A glutamate near the start of a helix stands out on this Pseudomonas acyl carrier protein, its charged side chain lying beside a hydrophobic stretch of isoleucine, leucine and methionine. A nanobody modeled against this surface was varied one replacement at a time, and each mutant was compared with the parent sequence, meaning the best design up to that point. Every structure and binding outcome here was computed, not measured.

Target sequence: MDNEALRNKLNVMIAEQLGISEQEVSRGYGGYGHTLENLGADEYDIISLLMALSGEFGISISDEDAQTLDTPKAIYEYILKQTKG

Starting nanobody: QVQLQESGGGLVAAGGSLRLSCAASGNIGLIYLMGWYRQAPGKERELVASISLLGSTYYADSVKGRFTISRDNAKNTVYLAMASLKPEDTAVYYCAASEFDPDVRPTPPDDNRDYWGQGTQVTVSS

A model of the two together, with the target as the first chain:
Amino acid sequence: MDNEALRNKLNVMIAEQLGISEQEVSRGYGGYGHTLENLGADEYDIISLLMALSGEFGISISDEDAQTLDTPKAIYEYILKQTKG
Amino acid sequence: QVQLQESGGGLVAAGGSLRLSCAASGNIGLIYLMGWYRQAPGKERELVASISLLGSTYYADSVKGRFTISRDNAKNTVYLAMASLKPEDTAVYYCAASEFDPDVRPTPPDDNRDYWGQGTQVTVSS
């Protein structure tokens, strides 16, 4: 999967979990003021999203790493690192 | 079939400290909430402190600043560090846990817990 396809798939999954548009998710890639919490996520949403991402991408997300995954950008970069380098 | 095992209770003088531990074992799913309740003689059981999988904490007003809850997710173990203990803290302390259910979002003040320990006695002498 190329980087654009990864980003698009991630945007879809985040949008579906939070009940928002993919455009709203894309704004989070700026890495400021657009945390998952600012996009409307609570802790339940975040845990559910991370479980879905683990299954979709075949990765394991430790509790320590999960605490750093607070923006769409952080999640994208994490998955890229874990799957492709 | 998760079993919770408390330890660390006992007798302590007022102003003293204790550390409670509770380990979960058995067929463990994803434990979302772990926490401590207490019940003094003649009183209703009350939530003392809880901690979520991602580290969000709750404390009853009566213990804020004196008690600290923590958890080790790798060991499925929750701890309660109790300082500046008072005779009114005397109670049986129960460990409790809830599994994460993606289909059922918790609704405060819903205090329902899936698993309970047998309890450990804490006695604070004046």
């Amino acid at each position: 999967m190329d980087n654009e396809a990864l980003r698009n798939k991630l945007n879809v999954m985040i949008a579906e979990q939070l009940g928002i548009s993919e455009q709203e998710v894309s704004r989070g890639y700026g890495g400021y003021g657009h945390t998952l919490e600012n996009l409307g996520a609570d802790e339940y949403d975040i845990i559910s999203l991370l479980m879905a991402l683990s299954g979709e991408f075949g990765i394991s997300i430790s509790d320590e790493d999960a605490q750093t995954l607070d923006t769409p950008k952080a999640i994208y970069e994490y998955i890229l690192k874990q799957t492709k380098g | 079939q998760v079993q919770l095992q408390e330890s660390g209770g006992g007798l302590v003088a007022a102003g003293g400290s204790l550390r409670l531990s509770c380990a979960a074992s058995g067929n463990i799913g994803l434990i979302y909430l772990m926490g401590w309740y207490r019940q003094a003689p003649g009183k209703e059981r009350e939530l003392v402190a809880s901690i979520s999988l991602l580290g969000s904490t709750y404390y009853a007003d009566s213990v804020k600043g004196r008690f600290t809850i923590s958890r080790d997710n790798a060991k499925n173990t929750v701890y309660l560090a109790m300082a500046s203990l008072k005779p009114e803290d005397t109670a049986v302390y129960y460990c409790a846990a809830s599994e994460f259910d993606p289909d059922v979002r918790p609704t405060p003040p819903d205090d329902n817990r899936d698993y309970w320990g047998q309890g450990t006695q804490v006695t604070v002498s004046s």

Residues are numbered sequentially along each chain, without an antibody numbering scheme. At the outset, the binder's Tyr32 in CDR1 and Ser52, Ser56 and the Leu54 backbone in CDR2 all hydrogen-bonded to the target's Glu43. Phe100 in CDR3 lay against the target's Tyr44, Ile47, Ser48 and Met51, while the binder's Arg105 formed salt bridges with the target's Asp42 and Asp45.

In the Ser56→Thr mutant, the binder's predicted hold on the target was essentially unchanged. Threonine kept the hydroxyl at this CDR2 position, and with it the hydrogen bond to the target's Glu43. The binder's Leu30 also settled against the target's Met51, to no evident advantage, and serine stayed.

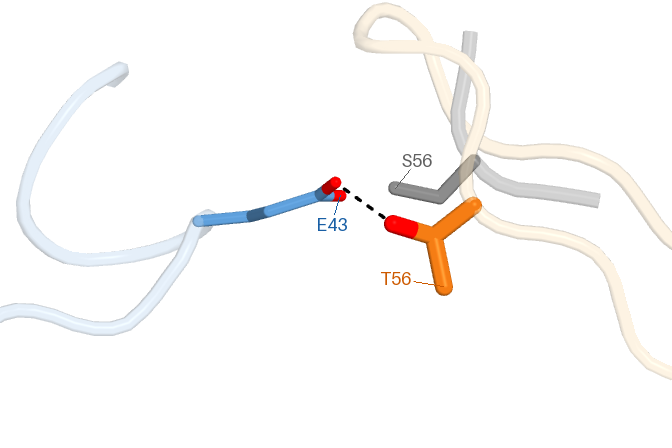
Ser56→Thr beside the target's Glu43, with the old side chain in gray, the new one in orange and target residues in blue. Only one of the repeated predictions is pictured each time, with dashes for its possible hydrogen bonds; some don't hold up in repeat predictions, and the text doesn't count them.

The binder bearing Leu30→Pro, in CDR1, was predicted to stick about as well as the parent sequence. Leucine had only grazed the target's Ile47 and Met51, and proline rested on Met51 alone. Neither seemed to make much use of this hydrophobic surface, and the replacement was not kept.

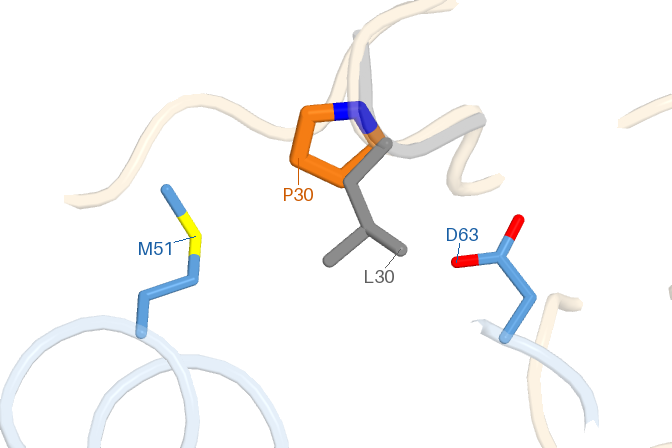
Leu30→Pro near the target's Met51 and Asp63, with the old binder overlaid on the new pose.

Given Asp101→Lys, in CDR3, the mutant was expected to roughly equal the parent sequence. Aspartate had scarcely reached the target's Tyr44, whereas the new lysine and the binder's Val104 both made backbone hydrogen bonds to it. Reversing the charge might seem attractive against an acidic target, but lysine found no salt bridge and was not adopted.

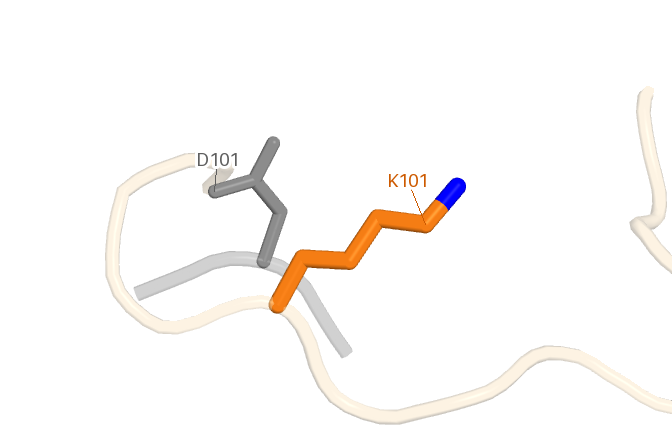
Asp101→Lys, with no target residue close enough to be drawn.

With Ser56→Gly introduced, predicted affinity held about steady. Removing the side chain removed its hydrogen bond to the target's Glu43, which suggested that this bond was dispensable, perhaps because other binder groups also served that glutamate. The parent sequence remained as it was.

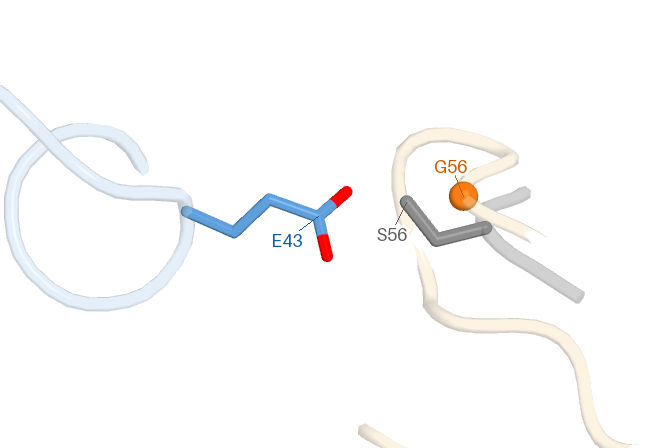
Ser56→Gly beside the target's Glu43.

The calculations placed Leu30→Phe far above the parent sequence. Where leucine had made glancing contact, the aromatic ring packed against the target's Ile47, Leu50, Met51 and Ile61. Polar contacts appeared too: the binder's Ile31 backbone hydrogen-bonded to the target's Asp63, framework Arg71 formed a salt bridge with that same aspartate, and framework Asn73 hydrogen-bonded to the target's Gln67. A broad, flat side chain probably filled the hydrophobic patch and seated the surrounding residues better. This mutant became the parent sequence.

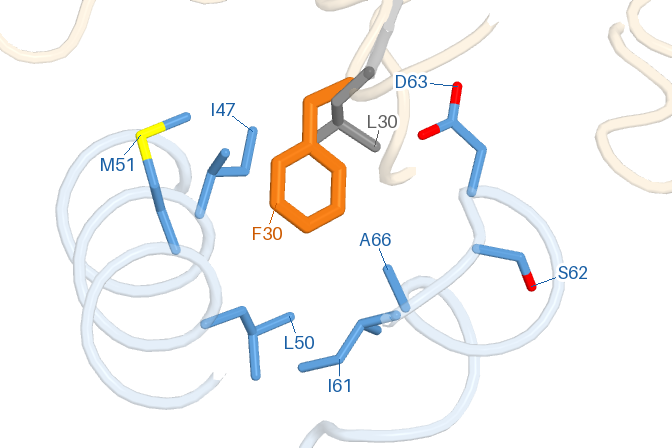
Leu30→Phe among the target's Ile47, Leu50, Met51, Ile61 and Asp63, with the old binder overlaid on the new pose.

With Phe30→Ile, affinity was predicted to drop sharply. Of the ring's four partners, isoleucine retained only the target's Met51. Although the binder's Leu53 gained packing on the target's Ile47, the binder lost its Ile31 and Arg71 links to Asp63 and its Ser56 bond to Glu43. Hydrophobicity alone was apparently insufficient without the ring's reach and shape, so phenylalanine stayed.

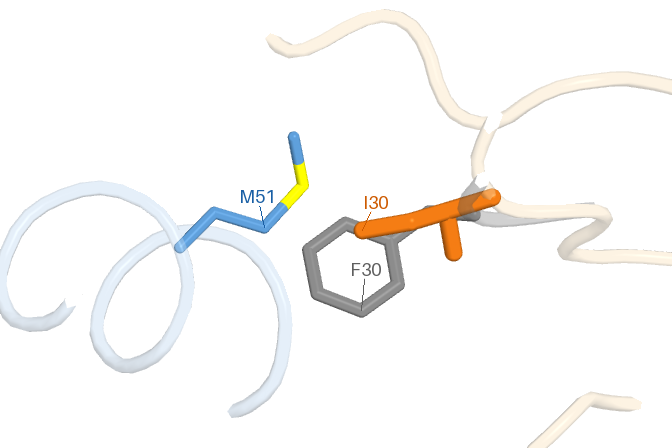
Phe30→Ile near the target's Met51, with the old binder overlaid on the new pose.

In the Phe100→Trp mutant, the binder's predicted hold was much weaker. Phenylalanine had nestled against the target's Tyr44, Ile47, Ser48 and Met51, but with tryptophan the complex could not be modeled reliably. The larger ring may have overfilled this spot, though there were no trustworthy contacts to confirm it. The mutant was dropped.

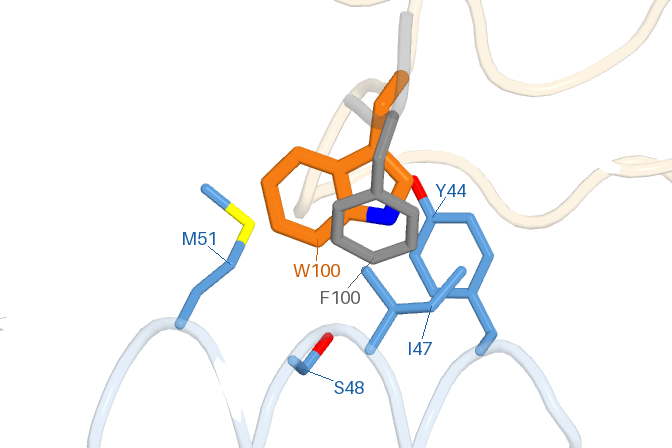
Phe100→Trp with the target's Tyr44, Ile47, Ser48 and Met51.

The binder bearing Leu54→Gln was predicted to stick far less well than the parent sequence. This CDR2 leucine had packed against the target's Glu43, Ile46, Ile47 and Gln67, and the mutant yielded no dependable binding arrangement. A polar amide was plausibly a poor match for the two isoleucines, and it was set aside.

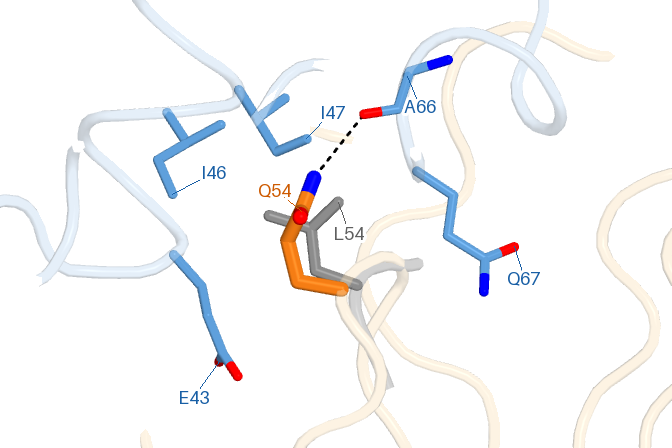
Leu54→Gln with the target's Glu43, Ile46, Ile47 and Gln67.

Given Leu54→Tyr, the mutant was expected to fall well short of the parent sequence. Its placement on the target was also uncertain, so no new contacts could be read. Tyrosine offers ample packing surface, but its long, rigid ring may not have fitted the space leucine occupied. Leucine was retained.

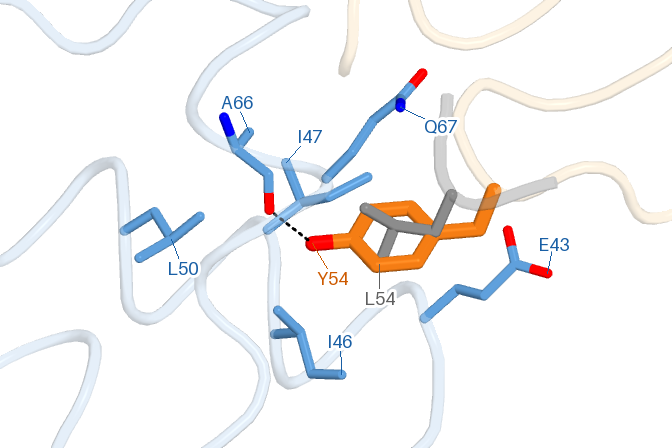
Leu54→Tyr with the target's Glu43, Ile46, Ile47, Leu50 and Gln67.

With Leu54→Val introduced, predicted affinity fell steeply, again without a convincing model of the complex. Valine is hydrophobic like leucine, but shorter and branched closer to the backbone. Taken together, these replacements suggested that the site by the target's Ile46 and Ile47 selected for shape as well as nonpolar character. The parent sequence stood.

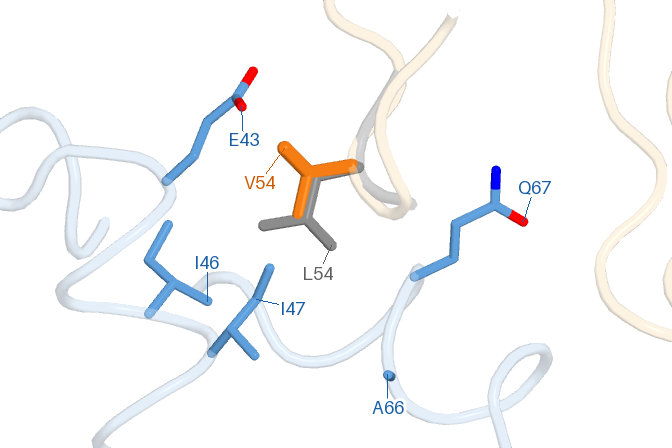
Leu54→Val with the target's Glu43, Ile46, Ile47 and Gln67.

Modeling ranked Gly29→Gln, in CDR1, above the parent sequence. Glycine had only brushed the target's Asp63, whereas glutamine reached out to hydrogen-bond with the backbone of the target's Ile61. The binder's Phe30 gave up packing on Ile47 and Ile61 but gained a backbone hydrogen bond to Asp63, and its Asn73 packed on the target's Gln67. The added polar anchoring seemingly outweighed the lost packing, and Gln29 was carried forward.

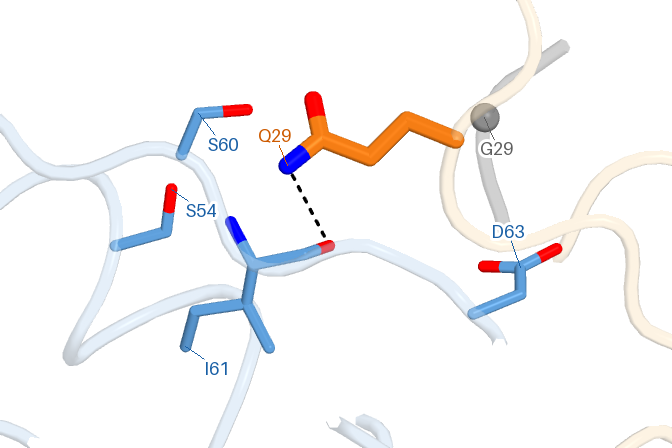
Gly29→Gln near the target's Ser54, Ser60, Ile61 and Asp63.

On reverting with Phe30→Leu, affinity was predicted to decrease. Leucine preserved the packing on the target's Leu50 and Met51 and the backbone bond to Asp63, so the differences lay elsewhere. The binder's Gln29 switched from the target's Ile61 backbone to the target's Ser54, while the binder's Leu54 and Asn73 lost packing on the target's Gln67 and Glu64, respectively. The ring probably helped position other residues, and it was kept.

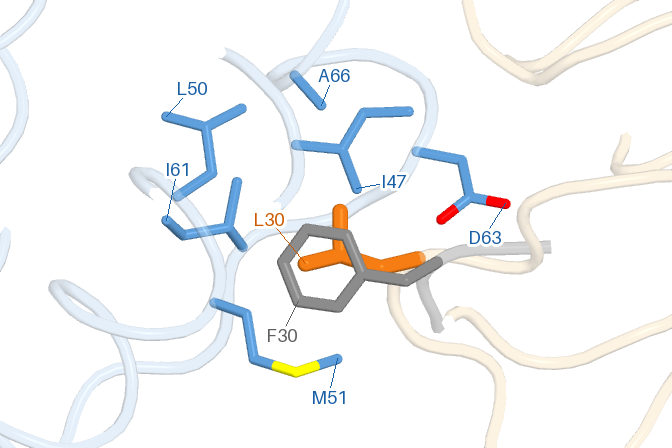
Phe30→Leu among the target's Ile47, Leu50, Met51, Ile61 and Asp63.

In the Pro106→Arg mutant, the binder's predicted hold was stronger. Proline in CDR3 had rested on the target's Tyr44, yet arginine made no lasting contact. The binder's Tyr32 traded packing on the target's Glu43 for a hydrogen bond to it, while the binder lost its Leu54 backbone bond to Glu43 and its Arg105 salt bridge to Asp45. These contacts did not readily explain the gain, although added positive charge near an acidic target may have helped. The mutant became the parent sequence.

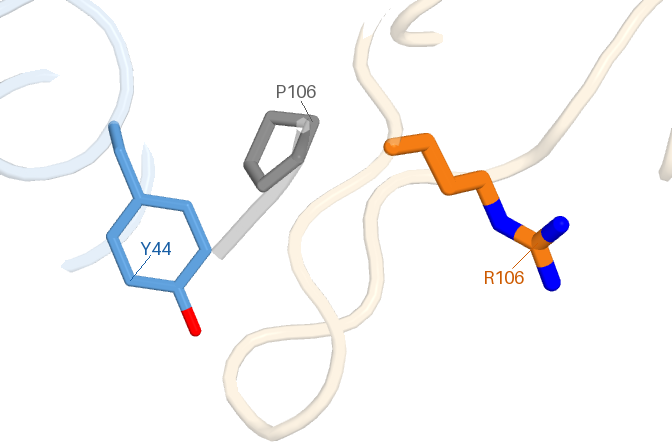
Pro106→Arg near the target's Tyr44.

The binder bearing Tyr32→Trp was predicted to stick less well than the parent sequence. Tryptophan still packed on the target's Ile47, but merely leaned against Glu43, to which tyrosine had hydrogen-bonded. Renewed contacts from the binder's Phe30 to Ile47 and from its Arg105 to Asp45 did not compensate. Tyrosine's hydroxyl likely suited the carboxylate better, and tyrosine remained.

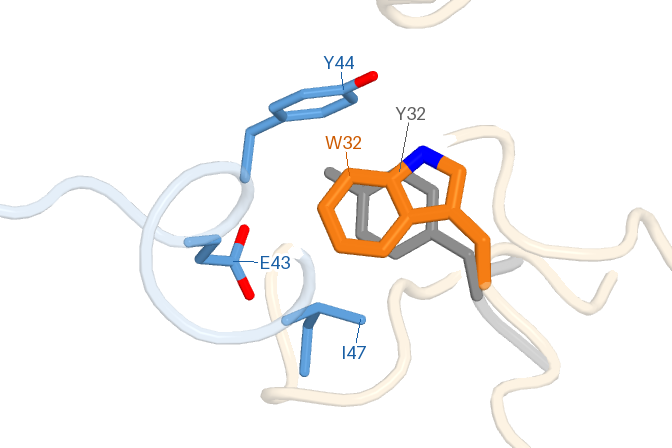
Tyr32→Trp with the target's Glu43, Tyr44 and Ile47.

Given Leu54→His, the mutant was expected to trail the parent sequence by a wide margin. Histidine kept all four of leucine's packing partners and added side-chain and backbone hydrogen bonds to the target's Glu43. However, the binder's Tyr32 and Ser56 lost their bonds to that glutamate, and its Gln29 let go of the target's Ile61. The polar ring may have disturbed the existing network while matching the isoleucines poorly, and it was discarded.

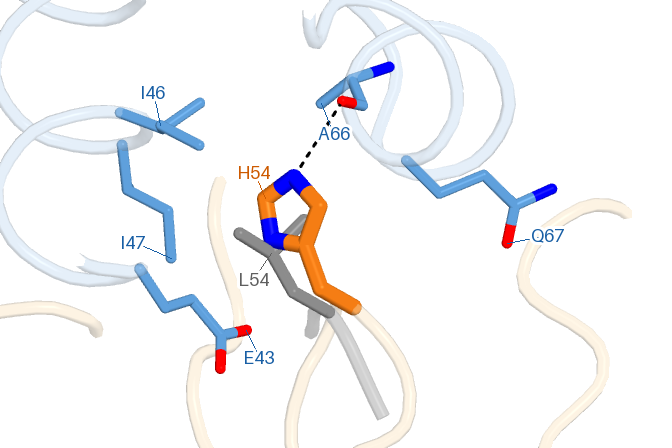
Leu54→His with the target's Glu43, Ile46, Ile47 and Gln67.

With Gln29→Gly introduced, predicted affinity fell. The hydrogen bond to the target's Ile61 backbone vanished, and the binder's Phe30 regained its packing on Ile47 and Ile61 at the expense of its backbone bond to Asp63. The binder's Leu54 also slipped off the target's Gln67. This reversal supported the earlier reading of glutamine as an anchor, and Gln29 stayed.

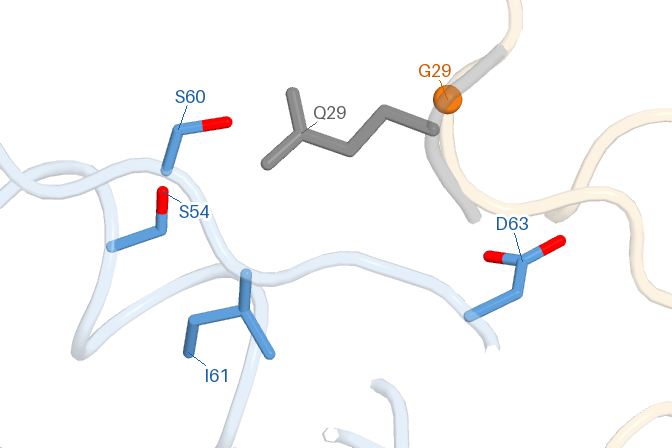
Gln29→Gly near the target's Ser54, Ser60, Ile61 and Asp63.

The computed ranking put Ile31→Pro far below the parent sequence. Proline has no backbone NH to donate, and the CDR1 hydrogen bond from this position to the target's Asp63 disappeared. So did the binder's contacts from Arg71 to Asp63, Tyr32 to Glu43 and Leu54 to Gln67, although Arg105 recovered its bridge to Asp45. Losing the donor and constraining the loop probably both contributed, and isoleucine was retained.

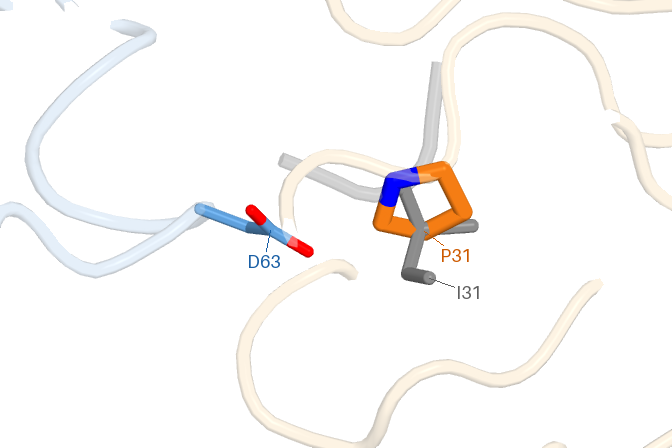
Ile31→Pro beside the target's Asp63.

With Pro102→Ile, in CDR3, affinity was expected to decline. Isoleucine kept both the backbone hydrogen bond to the target's Tyr44 and the packing on Met51, and the binder's Arg105 regained its bridge to Asp45. The contacts therefore left the decline unexplained, though proline's rigidity may have steadied the loop. The replacement was not adopted.

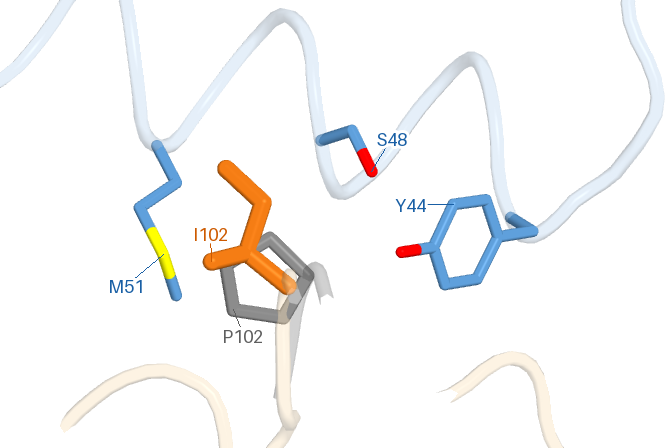
Pro102→Ile with the target's Tyr44, Ser48 and Met51.

In the Pro102→Trp mutant, the binder's predicted hold was far weaker. Tryptophan still touched the target's Met51, but the backbone bond to Tyr44 was gone, and the binder's Leu54 and Asn73 both lost packing on the target's Gln67. Its bulk may have shifted the binder, on top of any cost of removing proline. The parent sequence was unchanged.

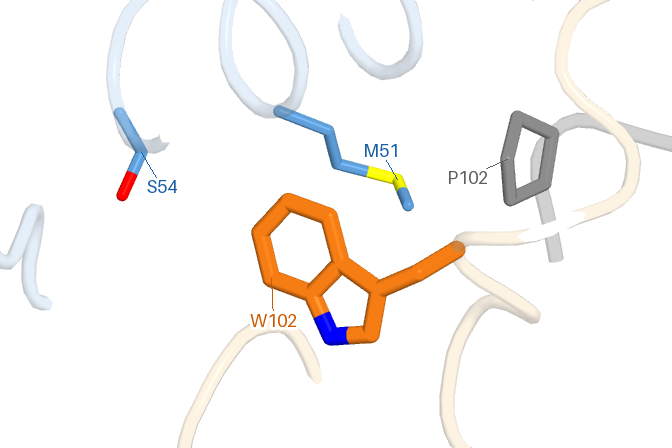
Pro102→Trp near the target's Met51 and Ser54, with the old binder overlaid on the new pose.

The best design overall carried Gly29→Gln + Leu30→Phe + Pro106→Arg. It was predicted to bind far better than the starting nanobody, with a confidently modeled interface.

Final nanobody: QVQLQESGGGLVAAGGSLRLSCAASGNIQFIYLMGWYRQAPGKERELVASISLLGSTYYADSVKGRFTISRDNAKNTVYLAMASLKPEDTAVYYCAASEFDPDVRRTPPDDNRDYWGQGTQVTVSS

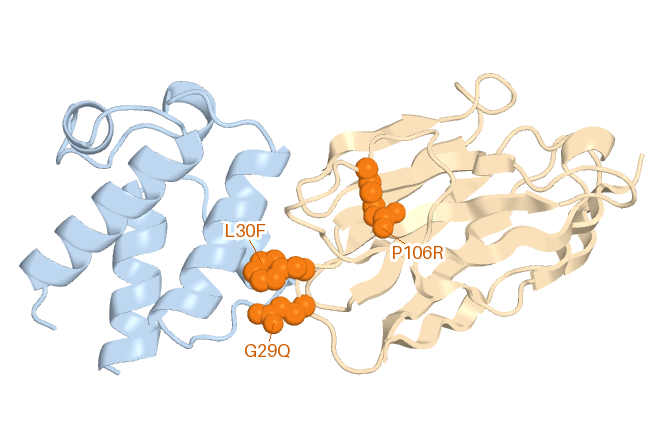
The whole final complex, with the target in pale blue, the binder in pale orange and the side chains that differ from the start as orange spheres.

For this target, the predictions favor closely fitted hydrophobic side chains bordered by polar anchors. The binder's packing was best served by phenylalanine at position 30 against the target's Leu50 and Met51, leucine at 54 against Ile46 and Ile47, phenylalanine at 100 between Tyr44 and Met51, and proline at 102. Around that core, the models favored glutamine at binder position 29 for the target's Ile61 backbone, tyrosine at 32 for Glu43, and a free backbone NH at 31, alongside Arg71, for Asp63. Arginine was preferred to proline at 106 for unclear reasons, while positions 56 and 101 tolerated the replacements tried.

The predictions argue against smaller aliphatic side chains at binder position 30, proline at 31, tryptophan at 32, 100 or 102, isoleucine at 102, and polar, aromatic or shorter substitutes for the binder's Leu54. They also caution against prizing any single new hydrogen bond or salt bridge, since several mutants gained one and were still predicted to bind more weakly.